Substitutions in a minibinder against methylated-DNA--protein-cysteine methyltransferase

The target was methylated-DNA--protein-cysteine methyltransferase, a DNA repair protein from Pseudomonadota. The site considered here spanned several helices and their neighboring loops, and combined charged, polar and nonpolar side chains.

Target sequence: MPLATHTYPSPLGDLLAVFTARGLGLLEFAGQPRVERELAQVQAARGDAALESTALHAWTAQLGLELSEYFAGRRRRFELPLDLVGTPFQQRVWQALRAIPYGQTWSYAQQAKHIGQPSATRAVAAANGQNKISIVVPCHRVIGSKGQLTGYGGGLPRKAWLLRLEQGTEQGLEPGQQAAPPASPLGVGGA

Starting design, a helical minibinder of 64 residues: MSEKDYRFLKYFIEEFIKHANWLKEDLKLWREDGKEPPKELLQTYKKALSDDARVIIKILEKNL

Co-folded model of the target and the binder:
């Protein structure tokens, strides 16, 4: 069975959504390399399940509304059902992301401590990088222990933008409060 | 090679190297602590490395 897909506009570019019989299984900025890998993973895990068309219609509309509200700064939490396709460890890591409050950040070490595995910081970072549901499962809220934006599947400019949106909504983020990103001018490299 | 293929290949190579280095550091840490590597963490690294490697190989094959 092919998976149900839908595309949503955003200030950061189009978002591709994939729904399974269990809920939202993928949300990624279109054109990113990781999308091809993640589609294959979701298709392999869920491609044999039928999705009822009434539920698909409802979730498609709900996600559209929730994303619109989020980018307008009016929504802090997403309520649509999620399908976290991954290993049990990955699912624990991704659920911990959902515990990070809007407008706040955790380090990878804090996330590892939250799941009760404080020695697993690098494995946690690897699992974060496998997150298929951008924004709604907020891997953009995890940063380096010194405030550095160390990686994001949608690219560091998008990660910085999302953090500024959330922090600006809460209390304002001074331009210099980001960890010293590369001193180079825009477009010199992906740091 | 197309610009898209170059960009994707670079991305997955960098991801593979990053995960390989993290596994290397964790193996060192586990050995220094006298701990057995947790199987679920080894599985996490295996999945990350193999998924990235598959995409790298696919792009290389396309351009041969």
């Amino acid at each position: 069975m092919p998976l149900a897909t839908h595309t949503y506009p955003s200030p950061l570019g189009d978002l591709l959504a994939v729904f399974t019989a269990r809920g939202l299984g993928l949300l990624e900025f279109a054109g990113q390399p990781r999308v091809e890998r993640e589609l294959a993973q979701v298709q392999a895990a869920r491609g044999d399940a039928a999705l009822e068309s009434t539920a698909l219609h409802a979730w498609t509309a709900q996600l559209g509304l929730e994303l619109s509200e989020y980018f307008a700064g009016r929504r802090r939490r997403f309520e649509l059902p999620l399908d976290l396709v991954g290993t049990p460890f990955q699912q624990r890591v991704w659920q911990a992301l959902r515990a990070i409050p809007y407008g706040q950040t955790w380090s990878y070490a804090q996330q590892a401590k939250h799941i009760g595995q404080p020695s697993a910081t690098r494995a946690v970072a690897a699992a974060n990088g496998q997150n298929k549901i951008s924004i709604v499962v907020p891997c953009h809220r995890v940063i380096g222990s010194k405030g550095q934006l160390t990686g994001y599947g949608g690219g560091l400019p998008r990660k910085a933008w999302l953090l500024r949106l959330e922090q600006g909504t809460e209390q304002g983020l001074e331009p210099g409060q980001q960890a010293a990103p590369p001193a180079s001018p825009l477009g010199v490299g992906g740091a | 090679m197309s610009e898209k293929d170059y960009r994707f290949l670079k991305y997955f190579i960098e991801e593979f190297i990053k995960h390989a280095n993290w596994l290397k550091e964790d193996l060192k840490l586990w050995r220094e602590d006298g701990k057995e590597p947790p199987k679920e963490l080894l599985q996490t690294y295996k999945k990350a490395l193999s998924d990235d490697a598959r995409v790298i190989i696919k792009i290389l094959e396309k351009n041969l």

None of these binders was made or assayed, so all structures and binding effects are computed predictions. Each mutant was built from the best design so far and compared with it. The starting design could not be placed reliably on the target, which left its contacts unknown.

The first mutant carried D26N, which replaced an aspartate in the binder's first helix with its neutral amide counterpart. D26N was expected to weaken binding and was not kept. The mutant had no dependable placement either. Because asparagine is close to aspartate in size, the lost negative charge was a plausible cause.

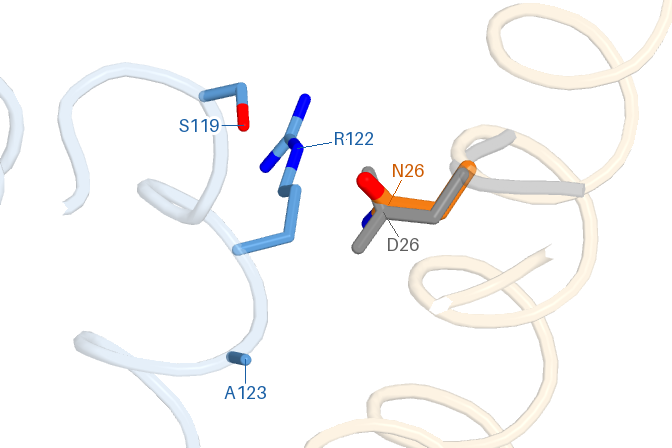
Binder substitution D26N, with the old side chain in gray, the new one in orange and target residues S119, R122 and A123 in blue. The close-ups each come from a single predicted structure, whose polar contacts are dashed; a bond that most other predictions lack is treated as absent in the text.

In the binder's second helix, D52Y exchanged a short acidic side chain for a large aromatic one. Predicted affinity for the target fell, and the aspartate was retained. The binding mode remained uncertain, so the loss could not be traced to any contact.

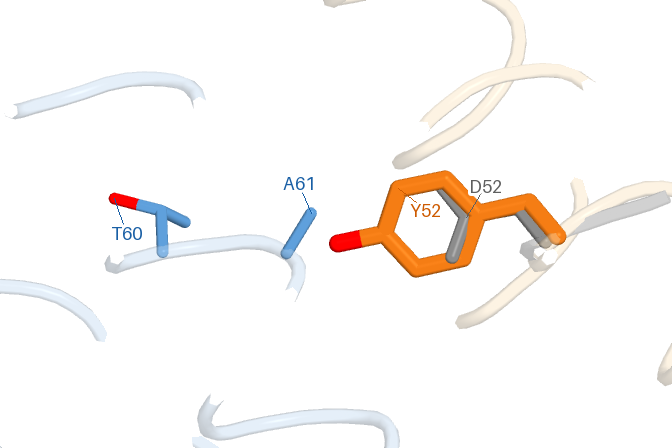
D52Y with target residues T60 and A61, the old binder superimposed on the new pose.

F8N put a small polar amide in place of a phenylalanine early in the first helix. With it swapped in, the binder was modelled to bind much like the starting design, which remained the best design so far. No partners could be assigned to N8, and there was no structural explanation for the tolerance.

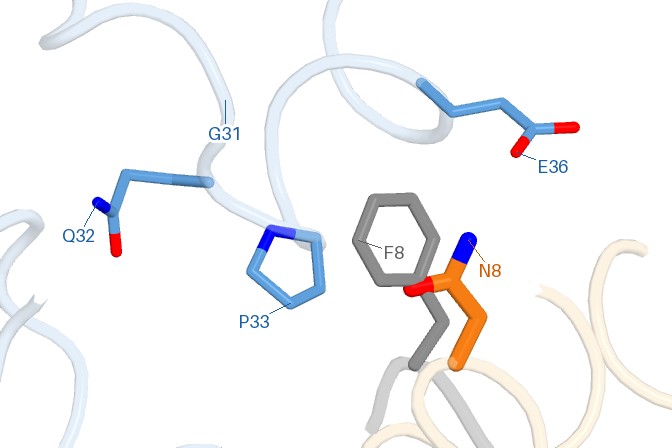
F8N beside target residues G31, Q32, P33 and E36.

D52K reversed the charge at binder position 52. The substitution was expected to weaken binding and was set aside. Again the complex was poorly defined. Since tyrosine and lysine both fared worse than aspartate, its negative charge or short length may have been useful, whether within the binder or toward the target.

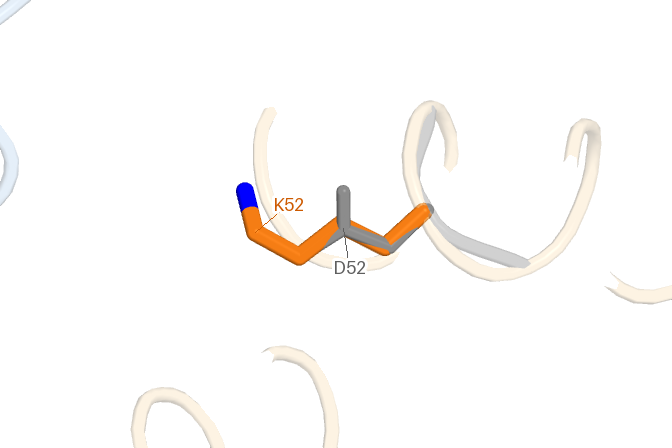
D52K, with the old binder superimposed on the new pose and no target residue near enough to draw.

F12L replaced an aromatic ring in the first helix with a smaller, branched hydrocarbon. Computed affinity decreased, so F12 stayed. The surroundings of the leucine could not be established, but the result suggested that nonpolar character alone did not make up for the size or flat shape of the ring.

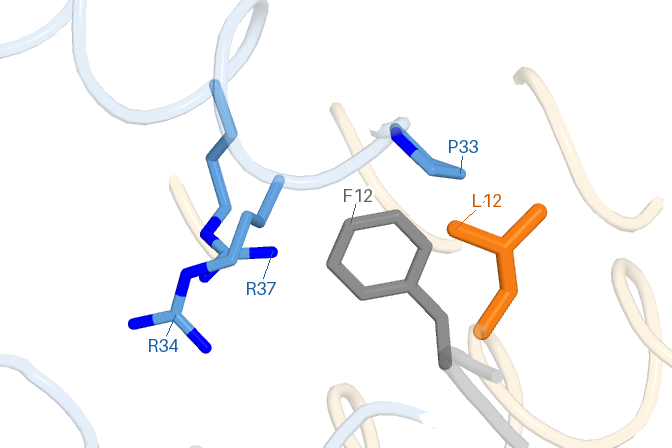
F12L beside target residues P33, R34 and R37.

F8L made the same exchange one helical turn earlier. With leucine swapped in, the design ended up a weaker predicted binder and was dropped. Leucine thus fared worse than the chemically more distant asparagine had, and without a trustworthy model of the complex this difference went unexplained.

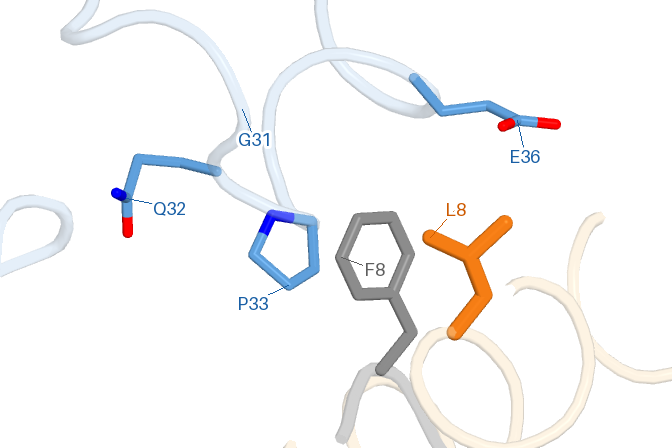
F8L beside target residues G31, Q32, P33 and E36.

E40Q neutralized a glutamate near the start of the binder's second helix while preserving its length. It was expected to weaken binding and was not carried forward. The contacts of Q40 were unresolved. Glutamine can form hydrogen bonds but not salt bridges, a difference that may have mattered for a side chain of this shape.

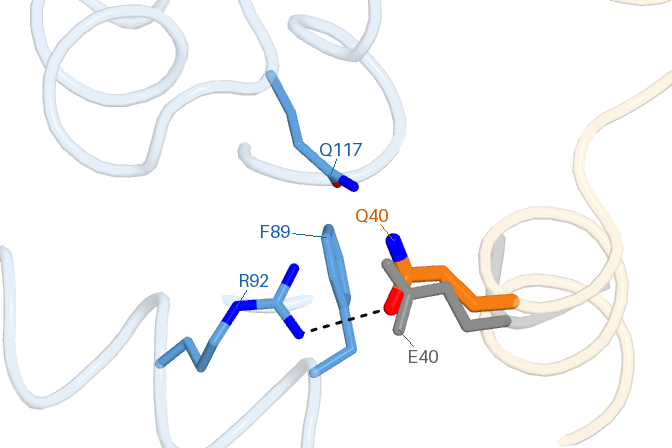
E40Q beside target residues F89, R92 and Q117.

Near the binder's amino terminus, K4Y replaced a flexible, positively charged lysine of the first helix with tyrosine. The substitution lowered predicted affinity, and K4 was kept. The mutant found no convincing position on the target, leaving the cause open.

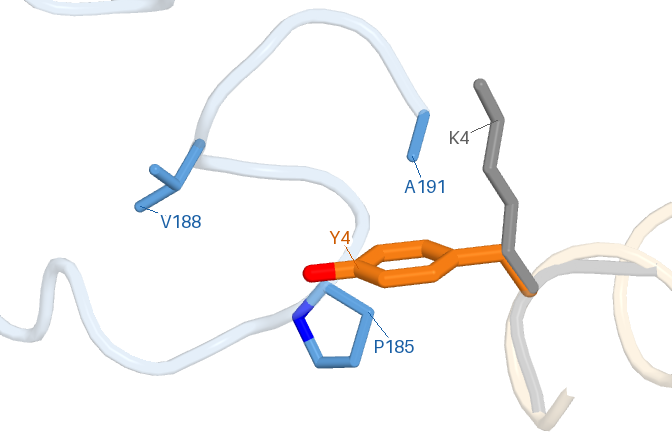
K4Y with target residues P185, V188 and A191, the old binder superimposed on the new pose.

D26Y introduced an aromatic ring at binder position 26. With it in place, the binder was computed to bind more weakly, and the aspartate stayed. Although no contacts could be trusted, asparagine and tyrosine differ greatly in size and both lack a charge, which pointed to loss of the carboxylate as the shared cause.

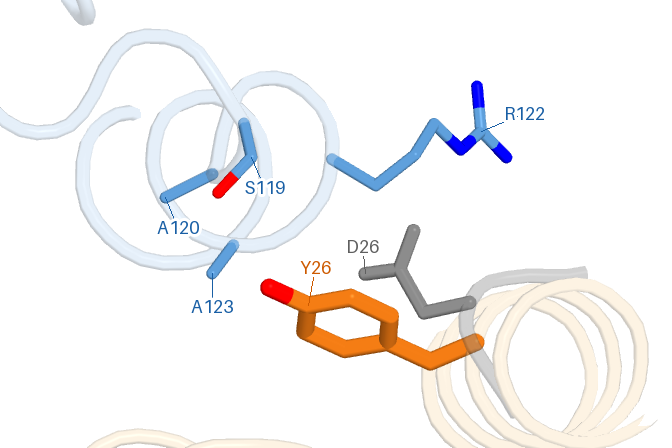
D26Y beside target residues S119, A120, R122 and A123.

Y11L removed both a ring and a hydroxyl group from the binder's first helix. It was expected to weaken binding and was discarded. Leucine offers less surface and no side-chain hydrogen bond, but the placement was too uncertain to show whether either loss was responsible.

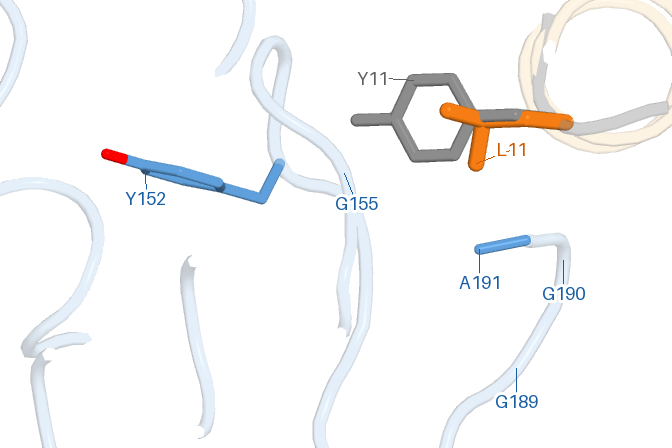
Y11L with target residues Y152, G155, G189, G190 and A191, the old binder superimposed on the new pose.

E25S shortened a glutamate in the first helix to a small, neutral serine. Modelled affinity for the target declined, so E25 was retained. The partners of S25 were unknown. Together with the results at binder position 26, the decline suggested that acidic side chains suited this stretch of helix.

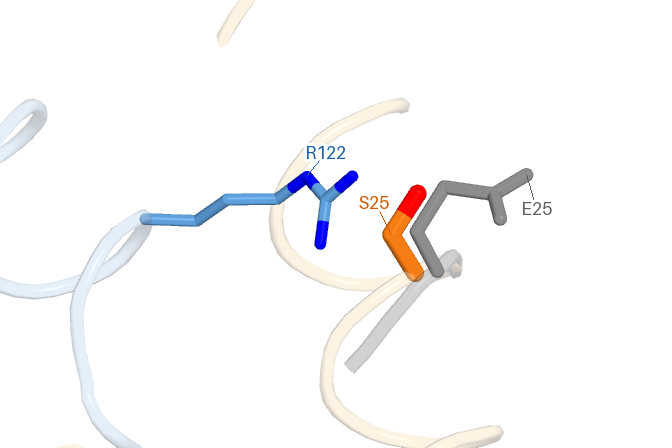
E25S beside target residue R122.

Y45R exchanged a tyrosine in the second helix for a positively charged arginine. Swapping it in gave a weaker predicted binder, which was not pursued. Either the missing ring or the added charge could have been at fault, and the ill-defined complex did not separate the two.

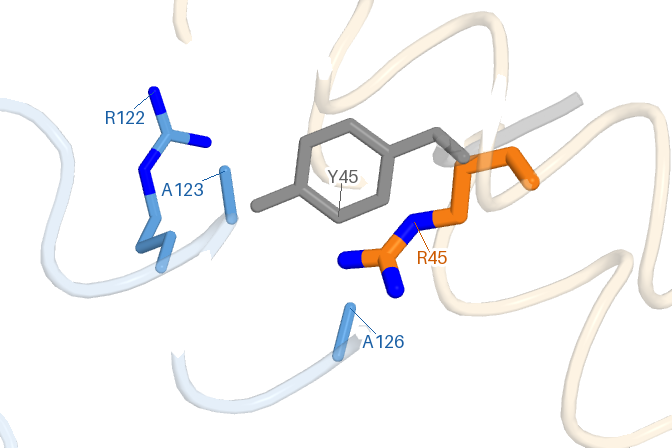
Y45R beside target residues R122, A123 and A126.

At the adjacent binder position, T44W replaced a compact threonine with the largest side chain. T44W was expected to weaken binding, and threonine was kept. Difficulty in accommodating the indole ring was one possible reason, although no reliable structure was available to support it.

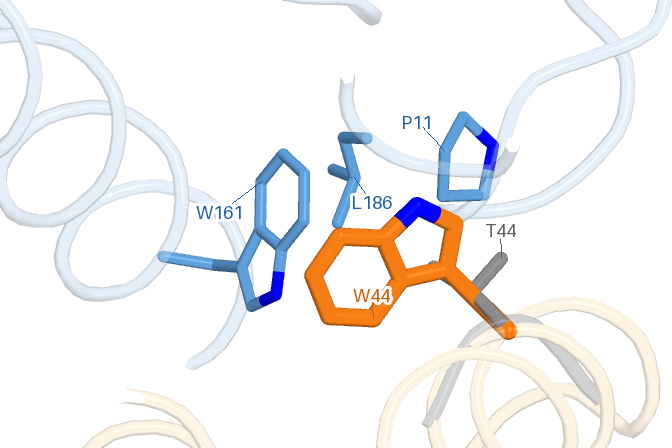
T44W with target residues P11, W161 and L186, the old binder superimposed on the new pose.

E40W put tryptophan in place of the glutamate at binder position 40. Predicted affinity was left about as it was, and the starting design remained the best design so far. The contacts of W40 could not be determined. Since glutamine had done worse, the broad ring may have supplied packing that offset the lost charge.

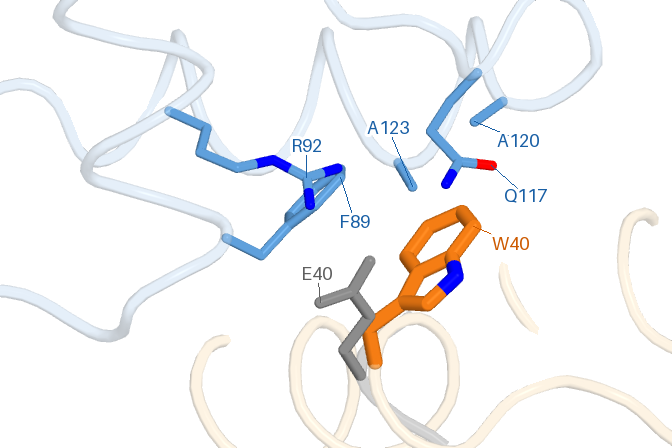
E40W beside target residues F89, R92, Q117, A120 and A123.

V55D replaced a nonpolar valine in the second helix, whose contacts were likewise unknown, with aspartate. With it swapped in, the design ended up a far stronger predicted binder and became the best design so far. The complex could now be modelled with confidence, and binder D55 lay against target R37 and formed a salt bridge with it. A carboxylate complements the positive charge of arginine as valine cannot, and this pairing probably helped settle the binder into one orientation.

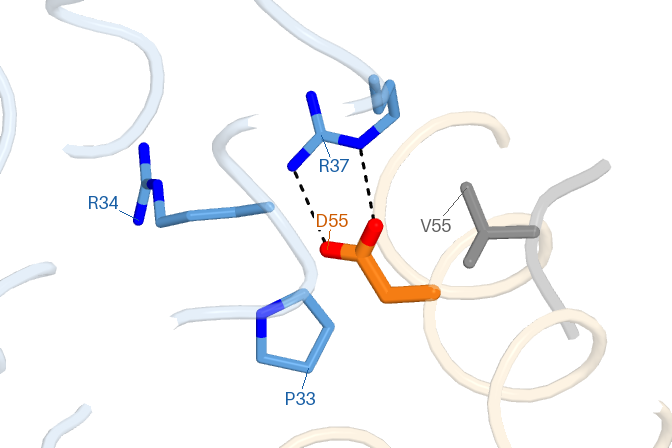
V55D beside target residues P33, R34 and R37.

K47N was made in the design carrying V55D, where K47 of the binder's second helix rested against T87 in a target loop. The substitution was expected to improve binding and was carried forward with V55D. The shorter N47 only grazed target T87, Q90 and Q130, so added packing did not account for the gain. Removing a positive charge may have helped at a site rich in arginine, and a small amide may have sat more easily among these polar neighbors.

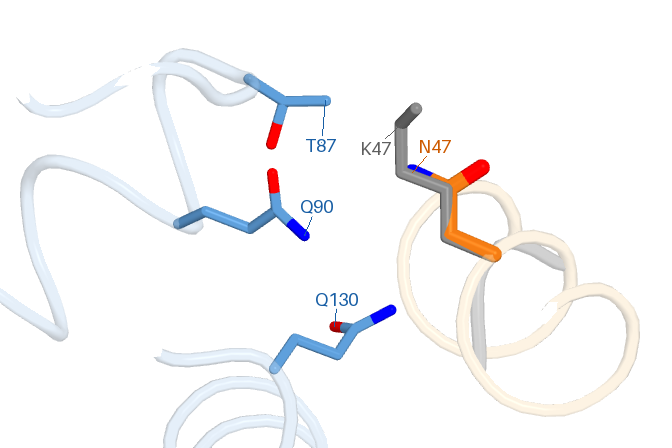
K47N beside target residues T87, Q90 and Q130.

T44V, made in the double mutant, exchanged a hydroxyl for a methyl group at a binder residue that packed against target F89, A123 and A127. Computed affinity was essentially unchanged, and the substitution was not adopted. V44 kept those partners, also touched target A126, and formed a backbone hydrogen bond to target Q130, with no evident net benefit. Given the earlier result with tryptophan, a compact shape appeared to matter more on this nonpolar patch than the hydroxyl did.

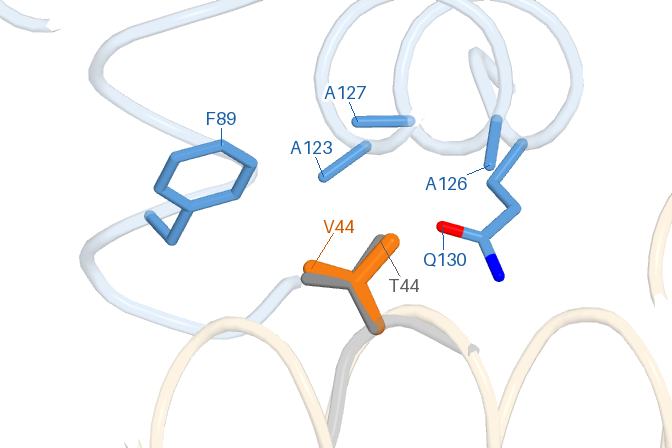
T44V beside target residues F89, A123, A126, A127 and Q130.

A48Q lengthened an alanine in the binder's second helix that made only glancing contact with target A126 and Q130. With glutamine swapped in, the binder was predicted to be far weaker than the best design so far, and A48 was retained. Q48 pressed more closely against the same target residues. The likely explanation was a lack of room, with the longer side chain either holding the helix away from the target or burying an amide without suitable hydrogen-bond partners.

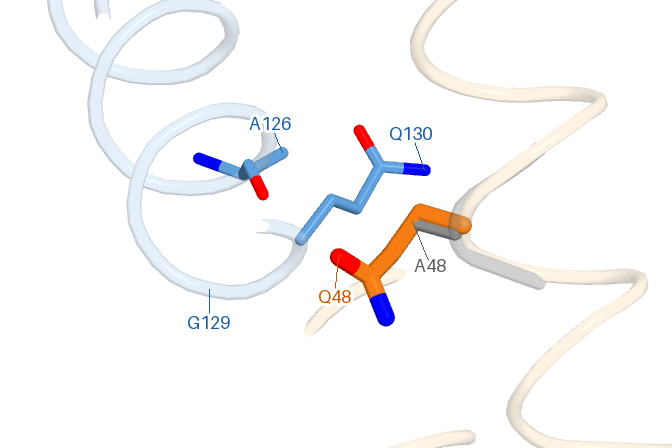
A48Q beside target residues A126, G129 and Q130.

The best design of the series carried K47N and V55D. It was predicted to bind far more strongly than the starting design, and its interface was modelled with confidence.

Final sequence: MSEKDYRFLKYFIEEFIKHANWLKEDLKLWREDGKEPPKELLQTYKNALSDDARDIIKILEKNL

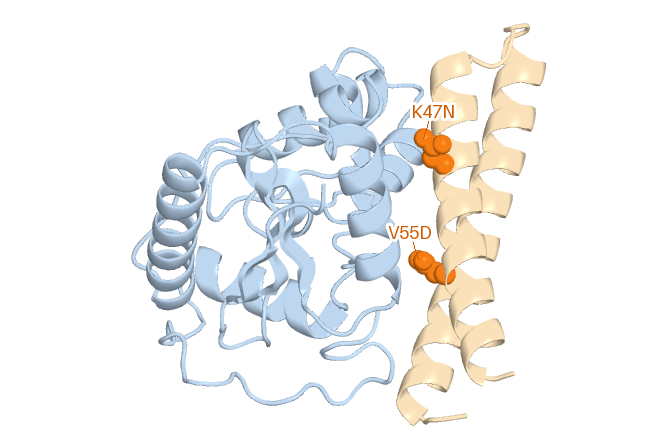
The whole final complex, with the target in pale blue, the binder in pale orange and the side chains changed by K47N and V55D as orange spheres.

Overall, the predictions favored a binder that met the target's arginines with acidic side chains. The clearest case was target R37, which formed salt bridges with binder D51 and D55 and also touched binder R54. Nearby, binder D51 hydrogen-bonded to target Q41, and binder K58 paired with target E36. Target R122 formed a second center, making a salt bridge with binder D26 and packing against binder W22, E25 and Y45. Binder E40 paired with target R92 and hydrogen-bonded to target Q117. These contacts were consistent with the predicted losses at positions 25, 26, 40 and 45, although those mutants had no reliable structures of their own.

The predictions also favored closely fitted nonpolar packing. Binder F8 and F12 lay against target P33, and binder Y11 against target A191. Binder W22, L41, T44 and Y45 covered the patch formed by target F89 and the alanines from A120 to A127. The preferred residues were aromatic at binder positions 11, 12 and 45, compact at 44, short and neutral at 47, and as small as alanine at 48. Positions 8 and 40 were less clear-cut, since asparagine and tryptophan, respectively, were tolerated in the starting design.

The changes to avoid, on these predictions, were removing the acids at binder positions 25, 26, 52 or 55, using glutamine at 40 or tyrosine at 4, and replacing the rings at 8, 11 or 12 with leucine. Basic residues at 45 or 47 and bulky ones at 44 or 48 were also disfavored.